An exposed phenylalanine, set on a helix among methionines and charged side chains, is the most distinctive residue of this site on an RNase III domain-containing protein from Mucorineae. The binder is a 65-residue minibinder with two helices. All structures and binding outcomes here are computed, not measured in a laboratory.

Target sequence: MAAQQSRRTIHISRSLLAEKSASSTFNAQSMAQQFNLTPSVLTQALTHKSFKHGKAPSNERLQFVGHRSLEFFAMEANMEKTKSVAELKKAVSGVFEPARLATKFDALGLEAGVQCHLPQDNITLAVKSKTVEALVGAVYHERGLNAAKEFVKKHVL

Starting binder: QEEEEEEEALSWKQTLKELKQLLKMRKEMLEKFREMKNPEEFEEVIEETEEEEEELIEEFEEEEE

Backbone model:
Amino acid sequence: MAAQQSRRTIHISRSLLAEKSASSTFNAQSMAQQFNLTPSVLTQALTHKSFKHGKAPSNERLQFVGHRSLEFFAMEANMEKTKSVAELKKAVSGVFEPARLATKFDALGLEAGVQCHLPQDNITLAVKSKTVEALVGAVYHERGLNAAKEFVKKHVL
Amino acid sequence: QEEEEEEEALSWKQTLKELKQLLKMRKEMLEKFREMKNPEEFEEVIEETEEEEEELIEEFEEEEE
Repeated sequence: MAAQQSRRTIHISRSLLAEKSASSTFNAQSMAQQFNLTPSVLTQALTHKSFKHGKAPSNERLQFVGHRSLEFFAMEANMEKTKSVAELKKAVSGVFEPARLATKFDALGLEAGVQCHLPQDNITLAVKSKTVEALVGAVYHERGLNAAKEFVKKHVL
Repeated sequence: QEEEEEEEALSWKQTLKELKQLLKMRKEMLEKFREMKNPEEFEEVIEETEEEEEELIEEFEEEEE
């Protein structure tokens, strides 16, 4: 009896870990084509640094690029509307609110493709928001500034 | 394999080069508001961020080499 409960507990834990690498509901090829990305770069953008104990290519560089480019586009979009540094800073910080970015994450349908090794039943707002930033970085990296700007205007701002 | 790795390294170097230019443009945009209320406070935050960003960019460039 204890061994079966241990197997059920272990099975649940292993399922959470296994589901982070490739969900049957997520089509990486289709999404990569939708965003005009290579499948490998898309997969990296969806890969948290915890995945496979840090041995898989992860999205930290893409997050950094994406955060800075998103910040720039948010500033550019609010420059004419604001008349002080305080107003501009508030507008830009609003774009980065984790709950807001998590809403964009959900609308893009990214949850099934996220890869990570974290103790949780669902993906946190922090992981969702940074994944959106990484996706912006992927578009910037593969398609350049103008494509990233259009992606951000359509899906993130 | 070797050709693909070299292409990816060159592509990443180009991305970081473009990002450095973007961050310079960010600085120029913020200087428009430099004479707004509390310019010293805002300038201090920018300088700290720039130092951290430069260190990260250098670190990422070394990983590609």

Each variant is made from and compared with the reference, the best design so far.

## Variant 1

Q: Binder Lys37, in the loop between the helices, has no steady target contact. Would lysine 37 to phenylalanine be expected to raise or lower binding?

A: Lower it, most likely, so the reference stays. The ring reaches target Met79, Ser84 and Val85, but the binder shifts and loses contacts with target Phe64, Arg68 and His141. Those losses may outweigh the gains.

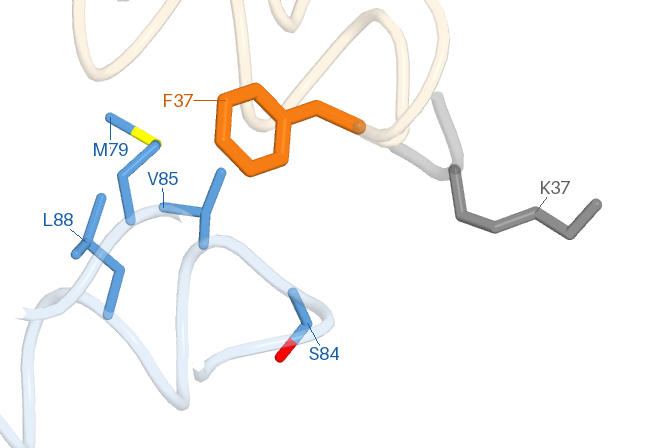
Lysine 37 to phenylalanine near target Met79, Ser84 and Val85, with the old side chain gray, the new one orange and target residues blue. In every panel, a dashed line is a polar contact in that particular model; the discussion ignores those that don't recur across predictions.

## Variant 2

Q: Binder Ser11 grazes target His141, and binder Ile57 rests on target Phe64. Do serine 11 to glutamate and isoleucine 57 to leucine make a weaker predicted binder?

A: Yes, much weaker, and both are dropped. The variant cannot be placed reliably on the target. Added charge or altered branching could be responsible, but their effects cannot be separated.

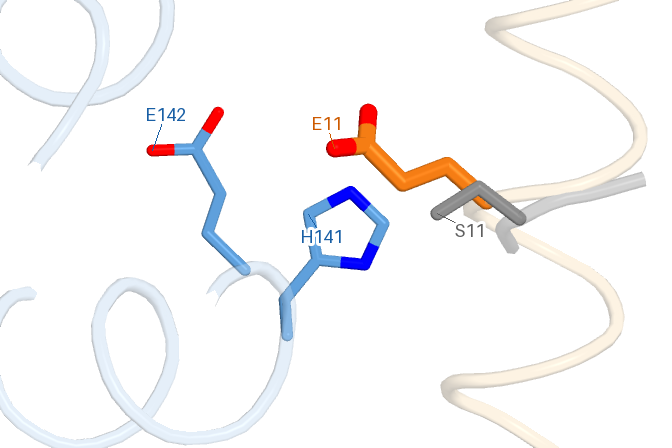
Serine 11 to glutamate beside target His141 and Glu142.

## Variant 3

Q: Binder Met25 touches target Phe72, and binder Phe33 covers target Met79, Ser84, Val85 and Leu88. Binder Glu53 lies against target Phe64 and pairs with target Arg68. Do methionine 25 to leucine, phenylalanine 33 to histidine and glutamate 53 to alanine help or hurt predicted binding?

A: They hurt badly, and none is kept. No dependable binding arrangement emerges. A more polar ring on a greasy patch and a missing salt bridge are both plausible causes.

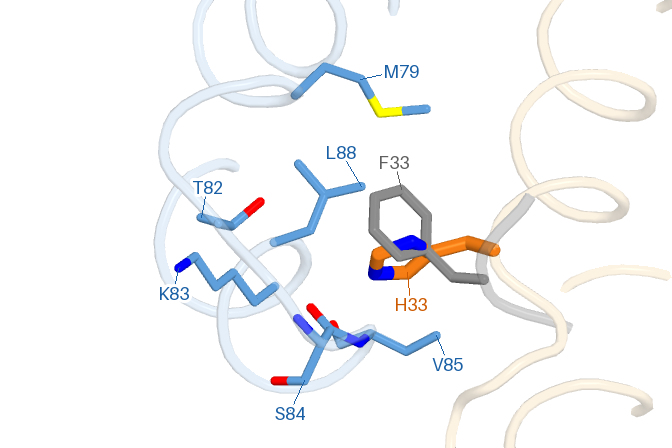
Phenylalanine 33 to histidine near target Met79, Val85 and Leu88.

## Variant 4

Q: Binder Leu22 meets target Ser69 and Phe72, and binder Met25 also meets that ring. What do leucine 22 to tyrosine and methionine 25 to isoleucine do to the modelled strength of the complex?

A: They weaken it greatly and are discarded. The binder's position becomes uncertain. A bulky tyrosine or a stiffer, branched isoleucine may fit poorly around target Phe72.

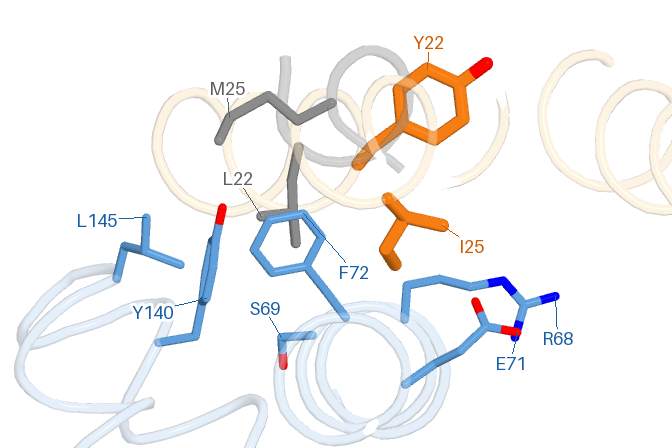
Leucine 22 to tyrosine and methionine 25 to isoleucine around target Ser69, Phe72 and Tyr140.

## Variant 5

Q: Binder Arg26 forms a salt bridge with target Glu71 and lies on target Phe72 and Met75, close to the like charge of target Arg68. Does the arginine 26 to alanine variant gain or lose predicted affinity?

A: It loses a great deal, and the reference stands. No convincing complex is found. Alanine supplies neither the charge nor the long nonpolar stem, which together apparently outweigh any repulsion from target Arg68.

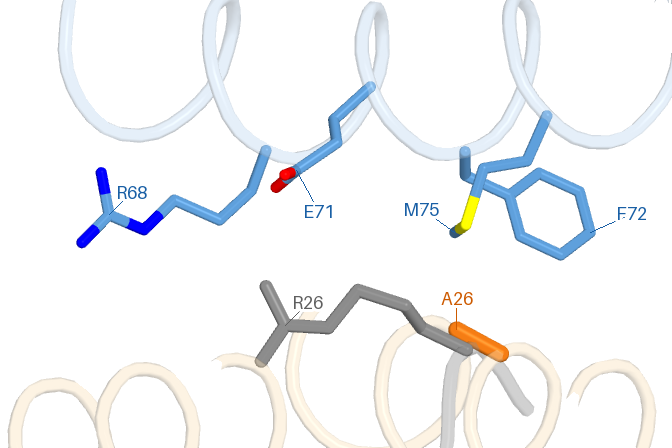
Arginine 26 to alanine among target Arg68, Glu71, Phe72 and Met75.

## Variant 6

Q: Binder Ser11 brushes target His141, and binder Glu18 touches target Tyr140, with a backbone hydrogen bond. Binder Met29 lies on target Phe72, Met75 and Met79. Would serine 11 to alanine, glutamate 18 to leucine and methionine 29 to leucine be expected to raise or lower binding?

A: Lower it sharply, most likely, so the set is dropped. Without a trustworthy placement, there are no contacts to show which mutation matters.

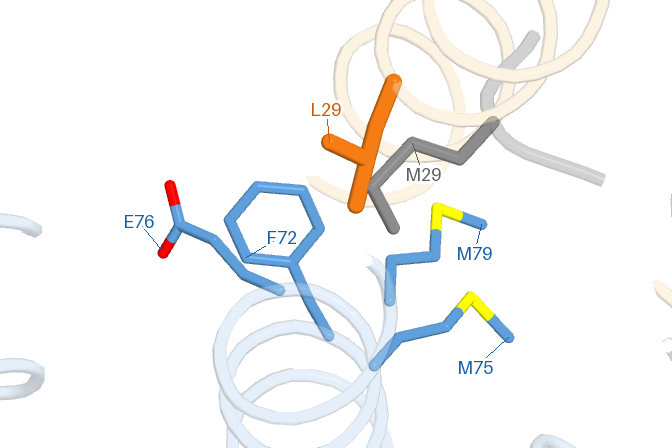
Methionine 29 to leucine near target Phe72, Met75, Glu76 and Met79.

## Variant 7

Q: Neither Met36 nor Lys37 of the binder touches the target steadily. Do methionine 36 to asparagine and lysine 37 to phenylalanine make a weaker predicted binder?

A: Not weaker; stronger, in fact, and this becomes the reference. Binder Phe37 again covers target Met79, Ser84 and Val85, while binder Asn36 lightly touches target Met79, Glu80 and Lys83. The binder shifts: its Glu8 pairs with target Arg61 and its Ala9 backbone bonds to target Gln44 and His141, though some contacts with target Val65 and His141 go.

Since the phenylalanine alone fares worse, the asparagine makes the difference here, perhaps by letting the turn settle differently. It is not tested by itself.

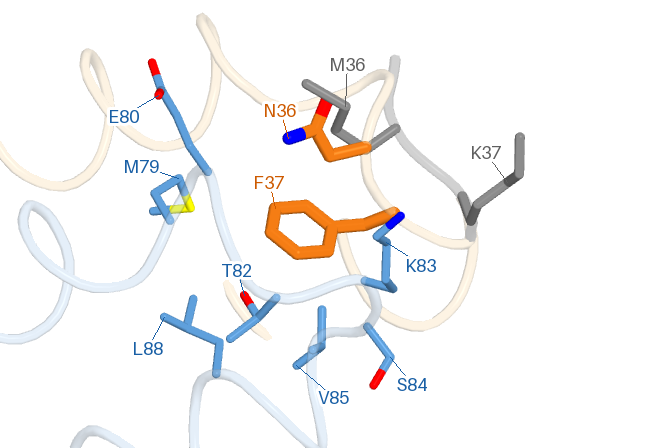
Methionine 36 to asparagine and lysine 37 to phenylalanine near target Met79, Glu80, Lys83, Ser84 and Val85.

## Variant 8

Q: Binder Met29 now touches target Phe72, Met75, Glu76 and Met79. Does methionine 29 to leucine help or hurt predicted binding?

A: It helps, and the mutation is carried forward. The partners are unchanged, so contacts alone do not explain the gain. Leucine is less flexible and may fill the same space at a lower cost in ordering. Its presence in variant 6 shows how little a group's result says about one member.

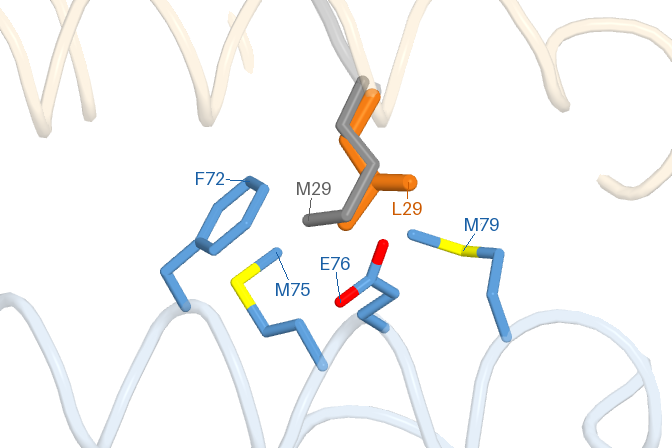
Methionine 29 to leucine against target Phe72, Met75, Glu76 and Met79.

## Variant 9

Q: Binder Leu10 contacts target Arg61, Leu62 and His141. Binder Glu18 touches target Tyr140 and hydrogen-bonds to target His141, and binder Leu29 fills the patch by target Phe72. What do leucine 10 to isoleucine, glutamate 18 to alanine and leucine 29 to aspartate do to the modelled complex?

A: They weaken it severely, and none is kept. Binder Ile10 retains the old contacts, but binder Ala18 loses the bond to target His141. Binder Asp29 leaves target Met75 and brings a negative charge near target Glu76. That charge in a largely nonpolar patch is a likely culprit, though it is not isolated.

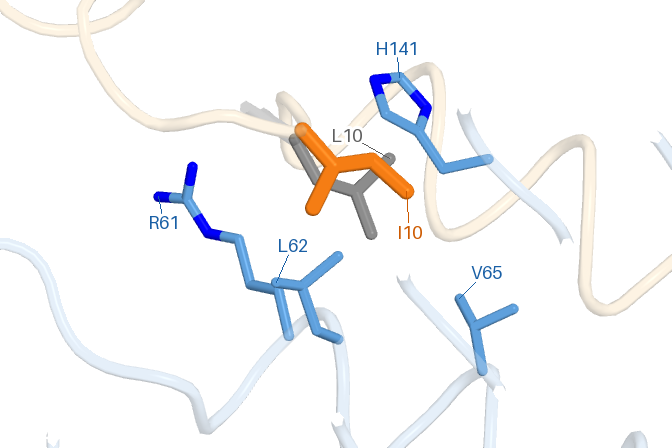
Leucine 10 to isoleucine near target Arg61, Leu62 and His141.

## Variant 10

Q: Binder Ser11 now just reaches target Arg61. Does the serine 11 to tyrosine variant gain or lose predicted affinity?

A: It loses affinity and is set aside. The ring lies against target Arg61, Leu62 and His141, but the neighboring binder backbone loses its hydrogen bonds to target Gln44 and Arg61. The added bulk probably displaces this loop.

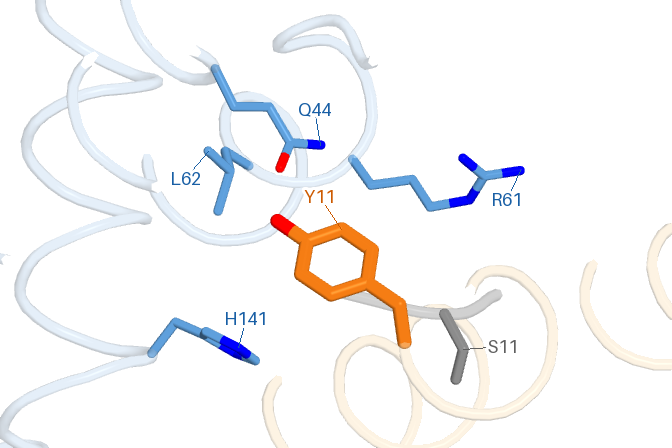
Serine 11 to tyrosine among target Gln44, Arg61, Leu62 and His141.

## Variant 11

Q: Binder Glu8 touches target Pro57 and pairs with target Arg61. Binder Leu10 sits on target Arg61, Leu62 and His141, and binder Asn36 skims target Lys83. Would glutamate 8 to glutamine, leucine 10 to phenylalanine and asparagine 36 to glutamine be expected to raise or lower binding?

A: Lower it, most likely, so the reference holds. Binder Gln36 bonds to the backbone of target Met79 and Thr82, and binder Phe10 keeps most of the old contacts. However, binder Gln8 loses hold of the target, and the backbone bond from binder Ala9 to target Gln44 disappears. A loosened loop may explain the decline.

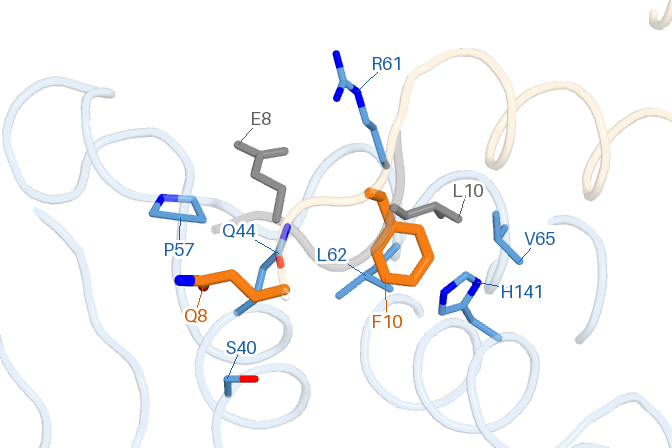
Glutamate 8 to glutamine and leucine 10 to phenylalanine near target Pro57, Arg61, Leu62 and His141.

## Variant 12

Q: Binder Glu48, on the second helix, forms a salt bridge with target Lys89. Does glutamate 48 to leucine make a weaker predicted binder?

A: Yes, a weaker one, and the glutamate stays. Leucine finds no steady partner, and binder Glu41 loses its bond to the backbone of target Val85. The charge pair probably secures this edge of the interface.

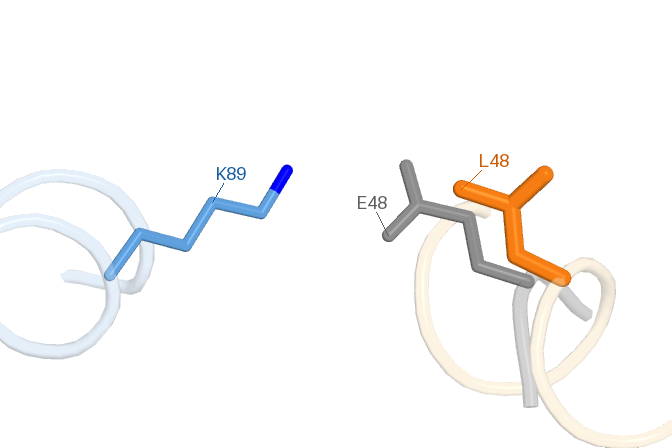
Glutamate 48 to leucine beside target Lys89.

## Variant 13

Q: Binder Phe33 now lies against target Met79 and Glu80. Does phenylalanine 33 to tyrosine help or hurt predicted binding?

A: It helps, giving a new reference. The ring keeps both contacts and adds a hydrogen bond to target Glu80, while binder Leu56 gains contact with target Arg68. Tyrosine likely suits this boundary, offering a ring to the methionine and a hydroxyl to the carboxylate.

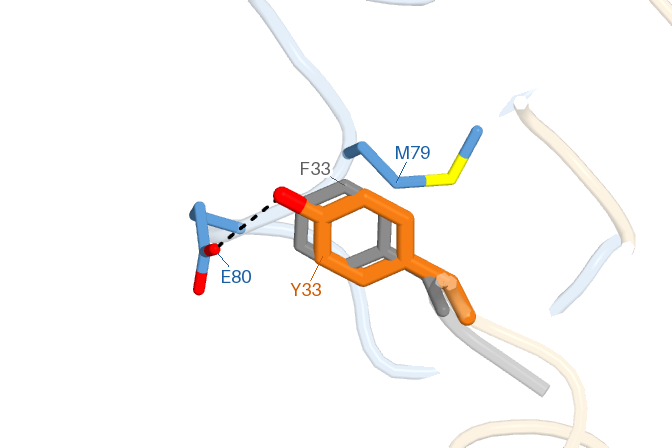
Phenylalanine 33 to tyrosine beside target Met79 and Glu80.

## Variant 14

Q: Binder Leu56 rests on target Arg68. What does leucine 56 to alanine do to the modelled strength of the complex?

A: It weakens it, so the leucine remains. Alanine only grazes target Phe64, and the binder's first helix loses contacts with target Arg61 and Val65. The larger side chain may help seat both helices.

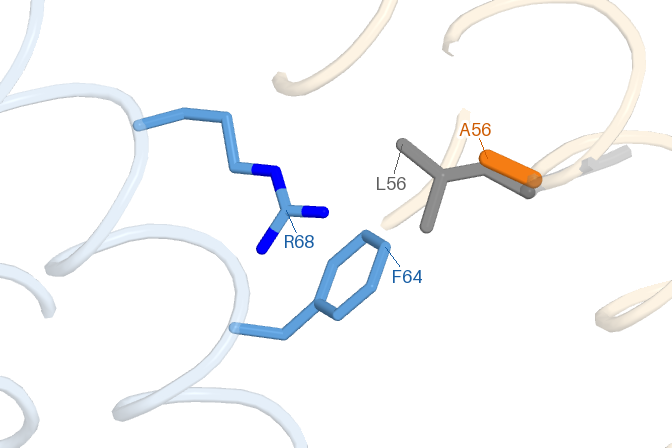
Leucine 56 to alanine near target Phe64 and Arg68.

## Variant 15

Q: Binder Glu18 touches target Tyr140 and hydrogen-bonds to target His141, while binder Glu63 and Glu65 have no steady target contacts. With glutamate 18 to glutamine, glutamate 63 to methionine and glutamate 65 to proline, does the variant gain or lose predicted affinity?

A: It gains affinity, and all three are kept. Binder Gln18, whose amide can donate a hydrogen bond, adds one to the backbone of target His141. Binder Met63 lies on target Arg61 and Phe64 and bonds to the arginine through its backbone, and binder Pro65 also rests on that arginine. Some contacts near the binder's N-terminus are exchanged for others. Better bonding and new packing may both contribute, but no single mutation can be credited.

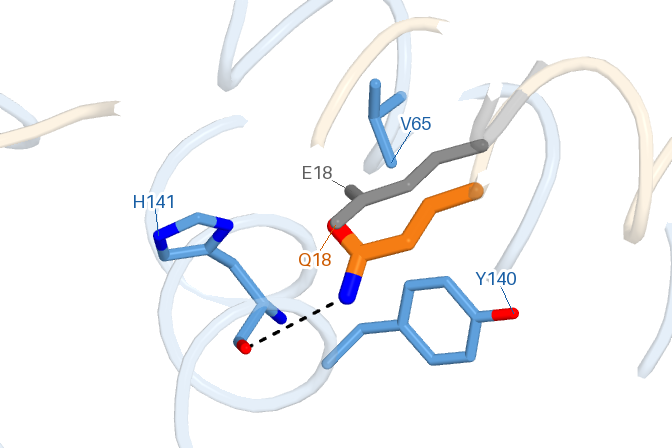
Glutamate 18 to glutamine near target Tyr140 and His141.

## Variant 16

Q: Binder Ala9 touches target Ser40 and Val41. Binder Arg26 pairs with target Glu71 and lies on target Met75. Would alanine 9 to isoleucine and arginine 26 to tryptophan be expected to raise or lower binding?

A: Lower it greatly, most likely, and both are dropped. Binder Ile9 moves to target Gln44, and contacts from binder Glu8 and Gln14 vanish. Binder Trp26 covers target Glu71, Phe72 and Met75 but forms no salt bridge. Together with variant 5, this suggests that bulk cannot replace the charge, although the isoleucine may share the blame.

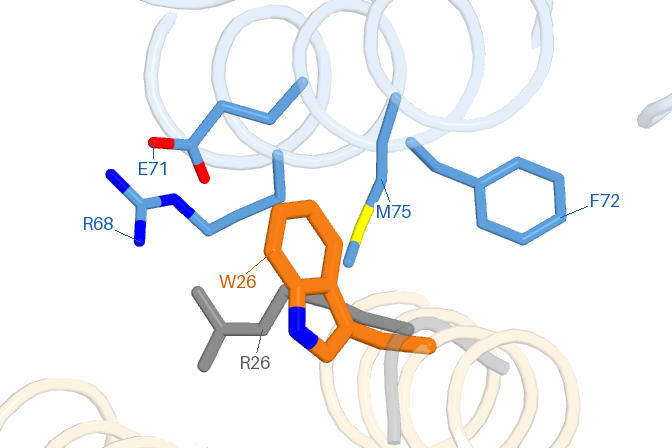
Arginine 26 to tryptophan among target Arg68, Glu71, Phe72 and Met75.

## What this target wants

The best design is variant 15, which is predicted to bind far better than the start, with a confidently modelled interface. It carries Gln18, Leu29, Tyr33, Asn36, Phe37, Met63 and Pro65.

Final binder: QEEEEEEEALSWKQTLKQLKQLLKMRKELLEKYRENFNPEEFEEVIEETEEEEEELIEEFEEMEP

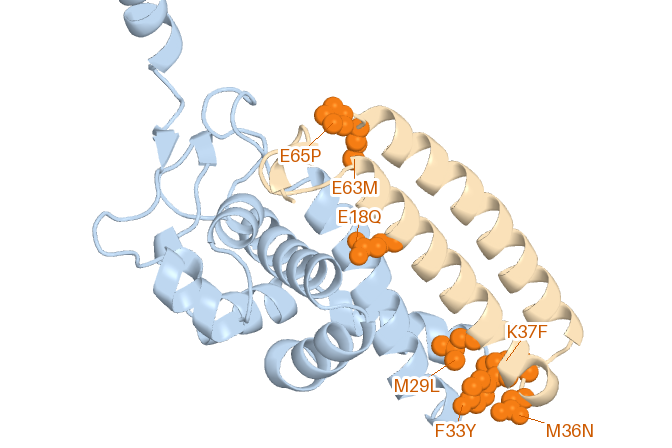
The final complex, with the target pale blue, the binder pale orange and side chains that differ from the start as orange spheres.

The predictions favor a nonpolar center. Binder Leu22, Met25, Leu29 and Leu30 cover the target helix around Phe72 and Met75, with leucine preferred to methionine at binder position 29. Binder Leu19, Leu56, Phe60 and Met63 gather around target Phe64. Toward target Met79 and Val85, the models favor binder Phe37, provided Asn36 accompanies it.

Around this center, the predictions favor matched polar partners: binder Arg26 for target Glu71, binder Glu48 for target Lys89, and binder Tyr33 for target Glu80. Binder Gln18 also appears well suited to target His141, though it is tested only alongside other mutations.

They disfavor removing those salt bridges, shrinking binder Leu56 or crowding binder position 11 with a large ring. On the less certain evidence of combined mutations, they also argue against an acid at binder position 29 and a bulky aromatic at binder position 22.